# Side-chain changes in a minibinder against a Caenorhabditis tropicalis BAH domain-containing protein

The starting design is a 94-residue minibinder that lays its first strand alongside a strand of the target, a BAH domain-containing protein from Caenorhabditis tropicalis. Its second strand and loops meet target loops, while its helices rest against the target's N-terminal region.

Target sequence: MENILHLAERSKELILDKSVIYSYSLNTFVKYWLDHRIDNLKFLTIRMRWFAEASIFNGIESRITETTEVVNYRSYTGELYRLSPGKRLRRGDGVIASLCYNPRTDTLNFGVVAVE

Starting design: SPLLMDQFGEQAFSLTEEGGKYLLGIHLFESEDADEPLVAFKIVVSEKVFDKLIDAVNYAEDPDEFFNVMRNELVDQINAKVKEKLAELAAANQ

Predicted starting complex, target first:
Amino acid sequence: MENILHLAERSKELILDKSVIYSYSLNTFVKYWLDHRIDNLKFLTIRMRWFAEASIFNGIESRITETTEVVNYRSYTGELYRLSPGKRLRRGDGVIASLCYNPRTDTLNFGVVAVE
Amino acid sequence: SPLLMDQFGEQAFSLTEEGGKYLLGIHLFESEDADEPLVAFKIVVSEKVFDKLIDAVNYAEDPDEFFNVMRNELVDQINAKVKEKLAELAAANQ
């Protein structure tokens, strides 16, 4: 298991300015989040060098929807991060997250946006 | 020496570069249900230590390596900051 998943299990927020995640690892992360294995994490920002949507959502394509609604996350460090445009993920307990990739900065933002 | 932050219920971490400095940010919460941190601080770390923390996230086989680097390289600095912030909080509440 990648170290990022273990760190995410123990954290409310992760801002990893120079760390890099690969599409297959992000796929595992999203699956773990959907399965409640990463319950406490509200926000992750990390770099992603090769964004491959098919790889990221492999096996969970039916669990995602597109979003263009403007959504931002304010971190505990005081910074504002964009969570749109991107994909919405709905967990079985009604928690909704967004996953937003910025190709200009190769930055991936994941954040909890609502609880229904 | 043990990390004092291990006694807190939940944490938030940042690894950032600002103004040519490498920063480890730590926010400590009383419980996983707390909405606001009890203690928050940043420490300046060397490039070598910063790279170890980044490598722990990216490549380490040991799932605890991020925390091991903090314990092995930064325990005194982290604990000093925790004690400082707790003292400030105690003084503010009097």

None of these binders has been made or assayed, so all structures and binding effects are predictions.

Binder Gln11, Phe13 and Leu15 pair their backbones with the target between Lys12 and Asp17. Binder His27, Phe29 and Pro37 gather around target Tyr76, Ile54 lies against target Lys18 and Ser19, and Phe66 and Phe67 cover target Leu7. Each variant is built on and compared with the reference, the best design so far. Changed residues always belong to the binder.

## p.Phe29Leu

Phe29, on the second strand, packs against target Lys12 and Tyr76. Replacing it with leucine is predicted to diminish binding sharply. Leu29 reaches only Tyr76, and the backbone of binder Ala34 loses its hydrogen bond to Lys12. The smaller side chain probably cannot bridge both target residues.

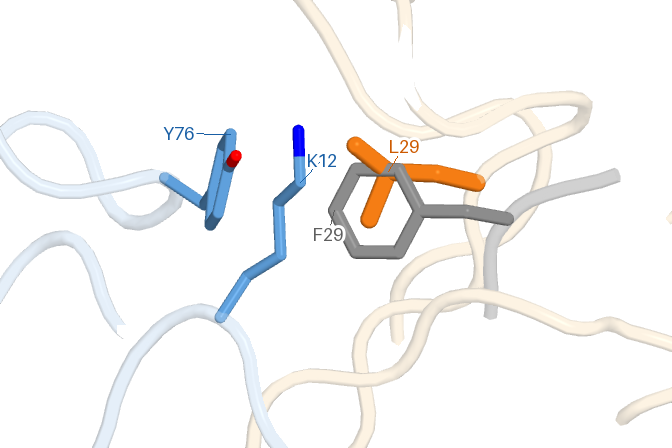
The p.Phe29Leu change beside target Lys12 and Tyr76, with the old side chain gray, the new one orange and target residues blue. These views use one predicted model apiece and draw its polar contacts as dashes; the text goes by what most predictions agree on, which may be fewer bonds.

## p.Phe13Lys

Phe13, on the first strand, touches target Leu7 and Leu14 and pairs its backbone with Glu13 and Ile15. The lysine variant is far inferior by the score. It has no reliable pose, plausibly because a charge is costly to bury against leucines.

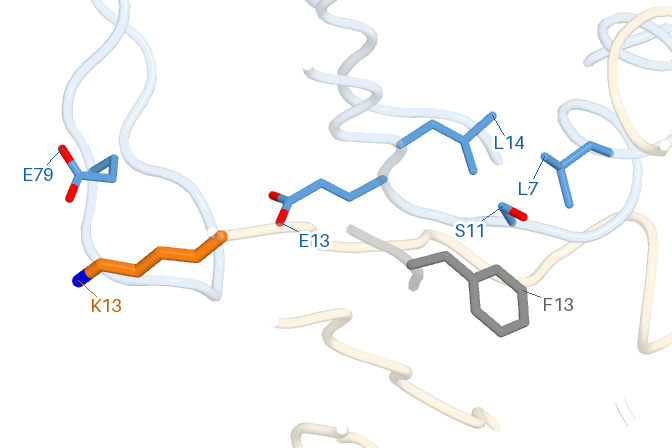
The p.Phe13Lys change, laid onto the reference pose, near target Leu7, Glu13 and Leu14.

## p.Asn58Leu

In the first helix, Asn58 contacts target Ser19 and hydrogen-bonds to the Val20 backbone. With leucine here, the design is predicted to bind much more weakly. Leu58 still touches Ser19, but its side chain cannot form hydrogen bonds. Binder Asp64 also loses its bond to target His6, so the cost may extend beyond this site.

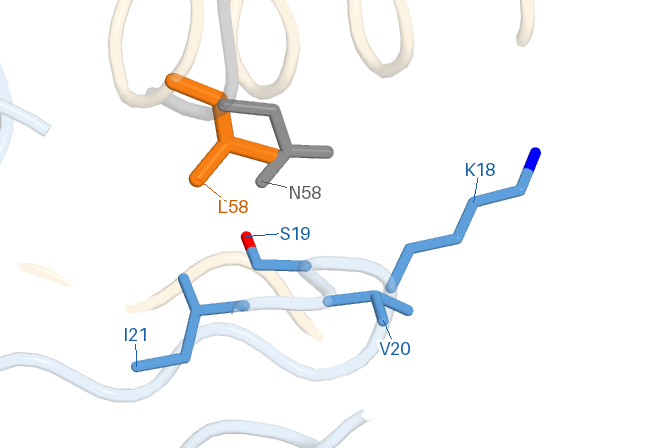
The p.Asn58Leu change near target Ser19 and Val20.

## p.Pro37Arg

Pro37 sits in a loop and rests on target Tyr76. Arginine in its place is predicted to diminish binding greatly. Arg37 hydrogen-bonds to the Tyr76 backbone but gives up the packing, which suggests that proline's compact ring, or the rigidity it lends the loop, is worth more.

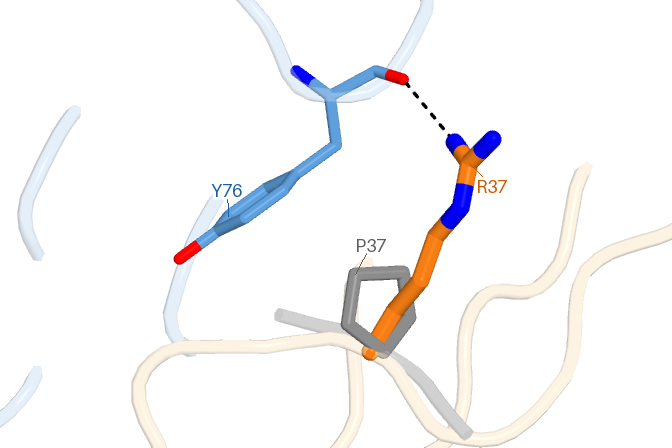
The p.Pro37Arg change beside target Tyr76.

## p.Phe29Gln, p.Ser31Thr and p.Ala34Lys

Phe29 spans target Lys12 and Tyr76, while in the following loop Ser31 grazes Lys12 and Ala34 bonds to it through the backbone. The triple variant is markedly inferior by the score. No dependable pose emerges. Losing the ring and placing a lysine near Lys12 could both contribute, but the effects cannot be separated.

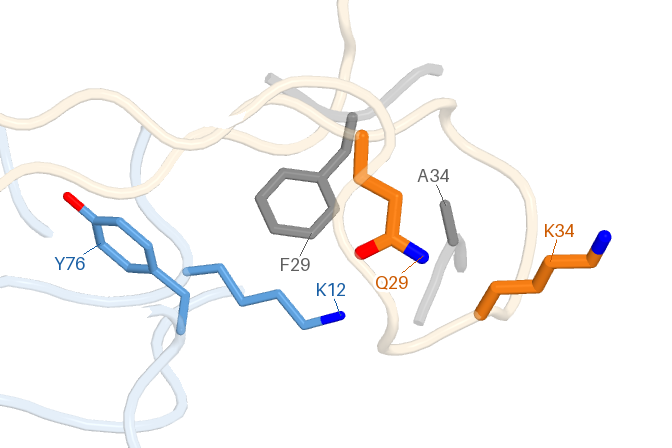
The p.Phe29Gln and p.Ala34Lys changes near target Lys12 and Tyr76.

## p.Phe29Tyr

This change adds a hydroxyl to the ring that contacts target Lys12 and Tyr76. The variant is predicted to bind far more weakly. Tyr29 keeps both contacts, although binder His27 loses its hydrogen bond to the Tyr76 backbone. The hydroxyl may crowd the site, but the contacts hardly explain so large a loss.

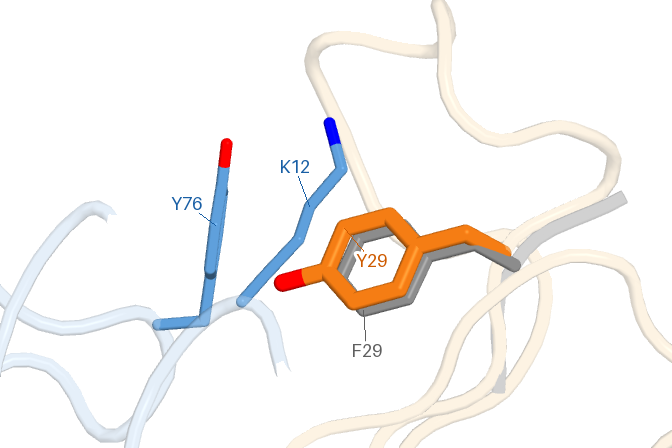
The p.Phe29Tyr change beside target Lys12 and Tyr76.

## p.Phe29Leu, p.Ala60Leu and p.Phe67Ser

Phe29 packs on target Lys12 and Tyr76, loop residue Ala60 brushes Asn3, and Phe67 in the second helix covers Leu7 and Arg10. Together the changes are predicted to diminish binding severely. The binder's placement becomes uncertain. Since p.Phe29Leu is costly alone, the parts played by the other two are unknown.

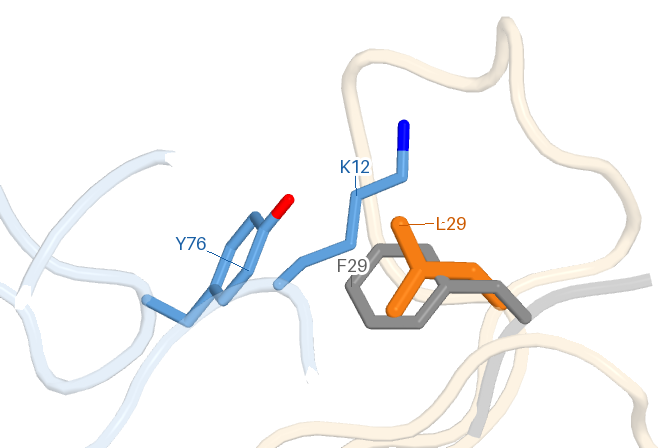
The p.Phe29Leu change of this variant, with target Lys12 and Tyr76.

## p.Phe29Asp

Aspartate replaces the ring lying against target Lys12 and Tyr76. By the score, the result is far inferior. Although a carboxylate could in principle pair with Lys12, no credible pose is found. The site appears to need phenylalanine's particular shape and nonpolar surface.

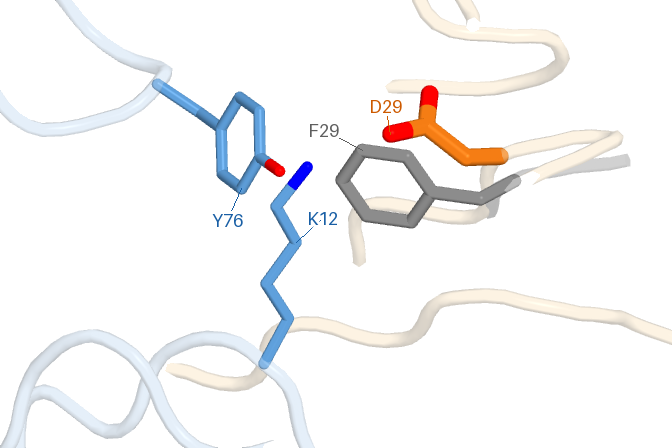
The p.Phe29Asp change near target Lys12 and Tyr76.

## p.Ala12Leu

Ala12, on the first strand, touches target Glu13. Enlarging it to leucine is predicted to weaken binding greatly. The model cannot place this variant with confidence, perhaps because the paired strands leave little room for a branched side chain.

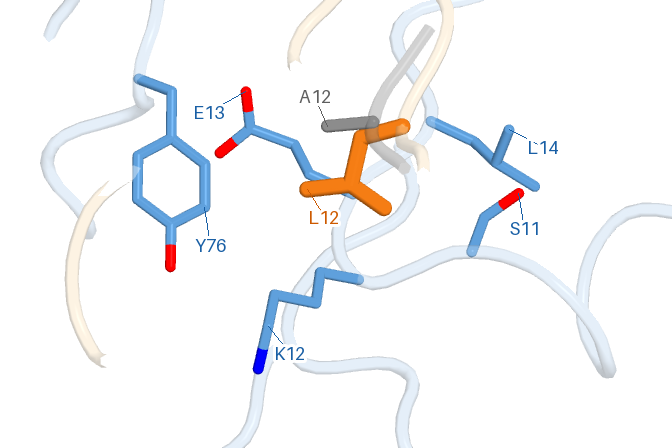
The p.Ala12Leu change, laid onto the reference pose, near target Lys12, Glu13 and Tyr76.

## p.Phe13Asp

An acid replaces the side chain that meets target Leu7 and Leu14. This design is predicted to bind much more weakly. As with lysine, no convincing pose results, so the leucine patch seems to reject either charge.

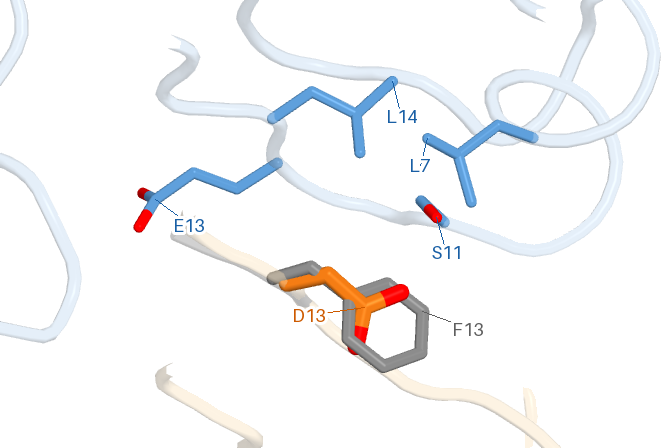
The p.Phe13Asp change near target Leu7, Glu13 and Leu14.

## p.Ala34Gly, p.Asn58Gln and p.Asp64Lys

The Ala34 backbone bonds to target Lys12, and Asn58 contacts Ser19 and the Val20 backbone. Loop residue Asp64 hydrogen-bonds to target His6 and forms a salt bridge with Arg10. The combination is inferior by the score. Gly34 and Gln58 retain the hydrogen bonds, whereas Lys64 only skims target Asn3 and His6. Losing the Asp64 interactions is a plausible cause, though it is not isolated.

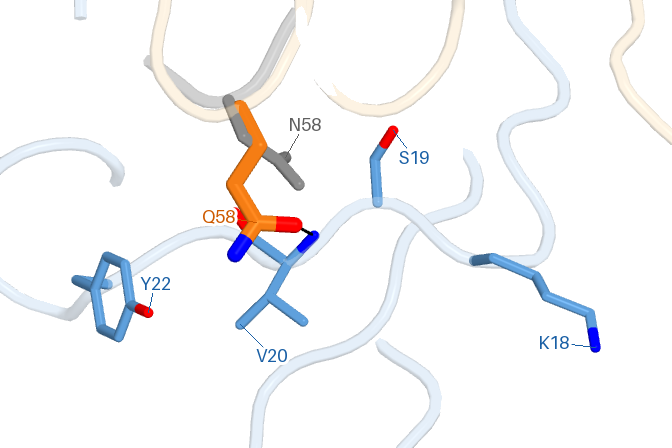
The p.Asn58Gln change near target Ser19, Val20 and Tyr22.

## p.Glu10Tyr, p.Ala34Ser and p.Phe66Leu

Glu10, on the first strand, bonds to the target Ser11 backbone and touches Lys12 and Asn40. Ala34 bonds to Lys12, and Phe66 in the second helix packs on Leu7. These changes are predicted to diminish binding. Tyr10 keeps only Asn40, while Ser34 and Leu66 preserve their contacts. Binder Phe13 loses target Leu7 and Val57 gains it, but no single change can be blamed.

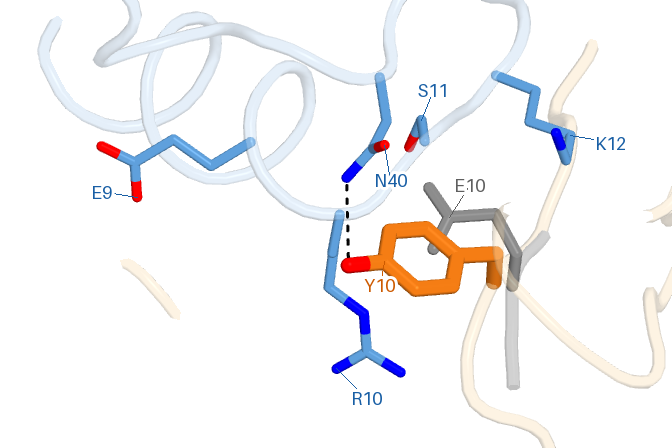
The p.Glu10Tyr change near target Ser11, Lys12 and Asn40.

## p.Asp64Gln

Asp64 engages target His6 by a hydrogen bond and Arg10 by a salt bridge. With glutamine, predicted binding is essentially unchanged, and the reference stays. Gln64 keeps the His6 bond and packs against that residue, so the salt bridge appears replaceable.

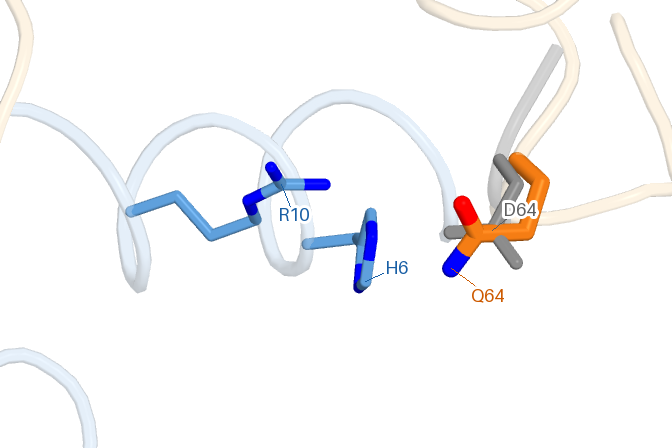
The p.Asp64Gln change beside target His6 and Arg10.

## p.Ala12Gly

Glycine removes the methyl group that touches target Glu13. The variant is far inferior by the score. Gly12 scarcely reaches Glu13, and binder His27 loses its bond to the target Tyr76 backbone. Alanine probably supplies some packing and strand stability without the bulk of leucine.

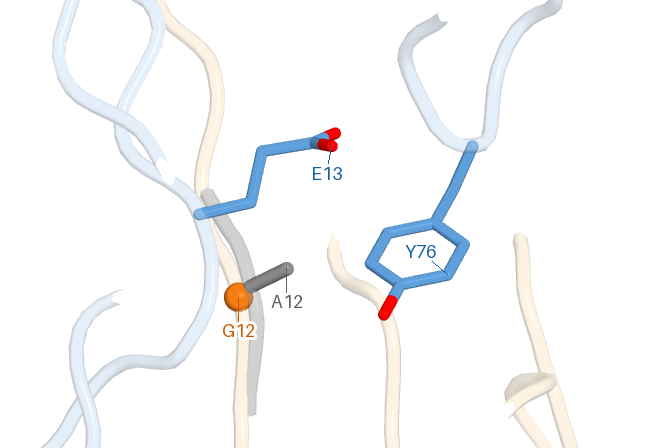
The p.Ala12Gly change near target Glu13 and Tyr76.

## p.Leu15Lys

Leu15, on the first strand, packs on target Leu16 and pairs its backbone with Ile15 and Asp17. Lysine is predicted to diminish binding substantially. The pose is no longer well defined, suggesting that the strand pairing depends on a nonpolar side chain here too.

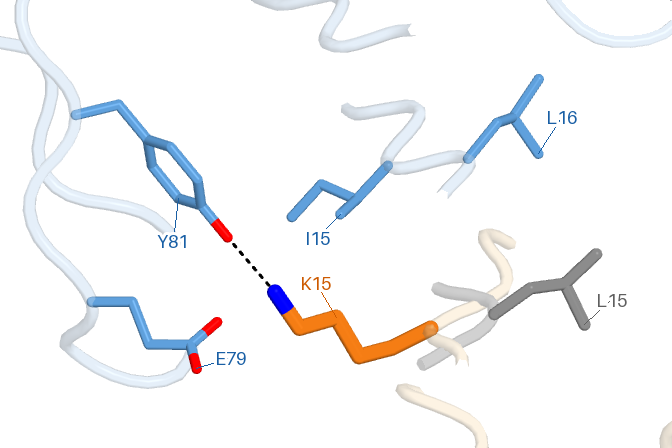
The p.Leu15Lys change near target Ile15 and Leu16.

## p.His27Asn

On the second strand, His27 hydrogen-bonds to the target Tyr76 backbone and packs on Tyr76 and Thr77. The asparagine variant is predicted to bind more weakly. Asn27 makes only marginal contact with either, probably because it is too short to stand in for the ring.

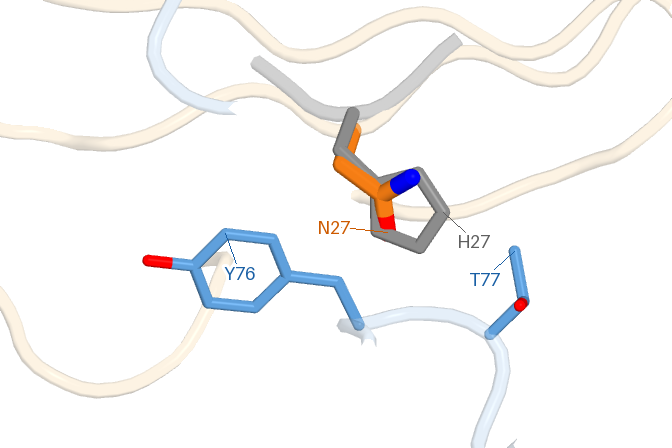
The p.His27Asn change beside target Tyr76 and Thr77.

## p.Ile54Arg

Ile54, in the first helix, lies against target Lys18 and Ser19. Arginine is predicted to boost binding, and this variant becomes the reference. Arg54 keeps both contacts and bonds to Ser19 through its backbone. The backbones of binder Val57 and Tyr59 gain bonds to target Ile4 and Asn3, respectively. As no salt bridge forms at Arg54, the benefit may come from a better-seated helix.

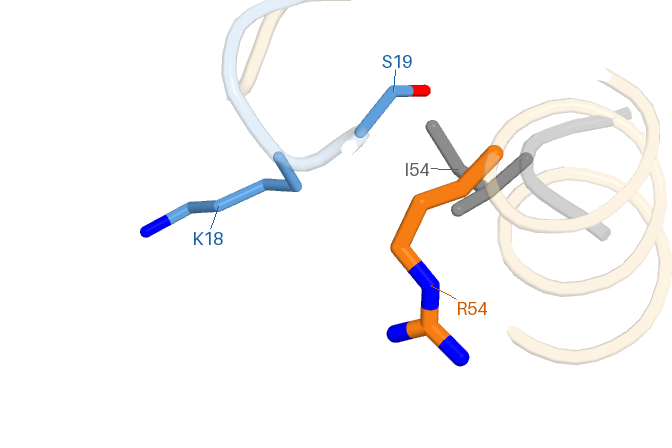
The p.Ile54Arg change beside target Lys18 and Ser19.

## p.Glu10Ser

In the reference carrying Arg54, Glu10 touches target Lys12 and Asn40. The serine variant is superior by the score and is carried forward. Ser10 keeps Lys12 and hydrogen-bonds to the target Arg10 backbone, as does binder Gln11. Binder Asp35 gains bonds to target Lys42 and Tyr76. A small polar side chain may let this end of the strand settle closer.

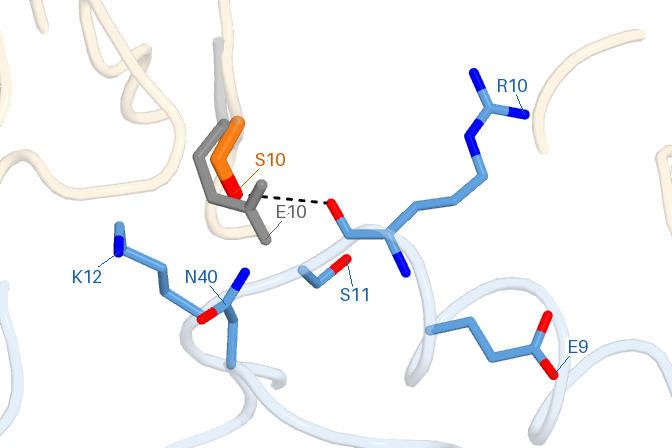
The p.Glu10Ser change near target Arg10, Lys12 and Asn40.

## p.Phe13Leu, p.Phe67Tyr and p.Glu73Asp

Phe13 packs on target Leu7 and Leu14, and Phe67 on Leu7 and Arg10. Glu73, in the second helix, has no consistent target contact. This variant is predicted to bind more tightly and becomes the reference. Leu13 keeps Leu14 and the strand pairing but loses Leu7, Tyr67 retains both partners, and Asp73 stays clear of the target. Binder Gln11 now pairs its backbone with target Arg10 and bonds to Ser11. Extended strand pairing may explain the gain, which cannot be assigned to one change.

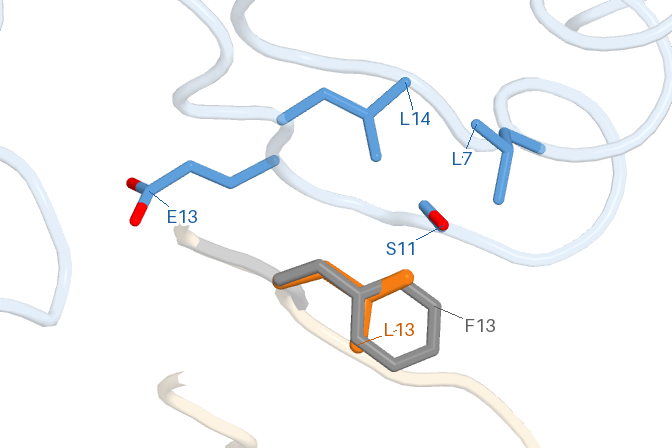
The p.Phe13Leu change near target Leu7, Glu13 and Leu14.

## The best design and what the target favors

The best design carries p.Glu10Ser, p.Phe13Leu, p.Ile54Arg, p.Phe67Tyr and p.Glu73Asp. It is far superior to the start by the score, and its interface is modelled with confidence.

Final design: SPLLMDQFGSQALSLTEEGGKYLLGIHLFESEDADEPLVAFKIVVSEKVFDKLRDAVNYAEDPDEFYNVMRNDLVDQINAKVKEKLAELAAANQ

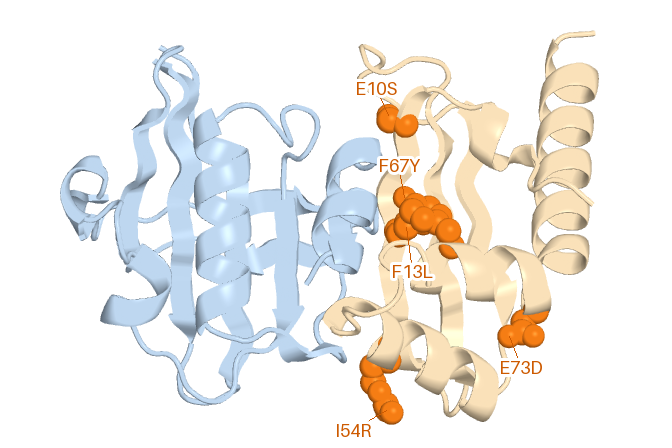
The final complex, with the target pale blue, the binder pale orange and side chains that differ from the start as orange spheres.

The predictions favor a binder strand paired with target Arg10 through Ile15. Along it, they prefer serine at binder position 10, alanine rather than glycine or leucine at 12, and nonpolar side chains at 13 and 15, facing target Leu14 and Leu16. Around target Lys12 and Tyr76, they favor binder His27, Phe29 and Pro37, with phenylalanine outperforming even tyrosine at 29.

On the helical side, the predictions favor arginine at binder position 54 against target Lys18 and Ser19, asparagine over leucine at 58, and a hydrogen-bond partner for target His6 at 64. The best design also keeps aromatic rings at 66 and 67 over target Leu7, though neither position was varied alone. The main things to avoid are charges at 13 and 15, a change of size at 12, and the loss of ring packing against target Tyr76.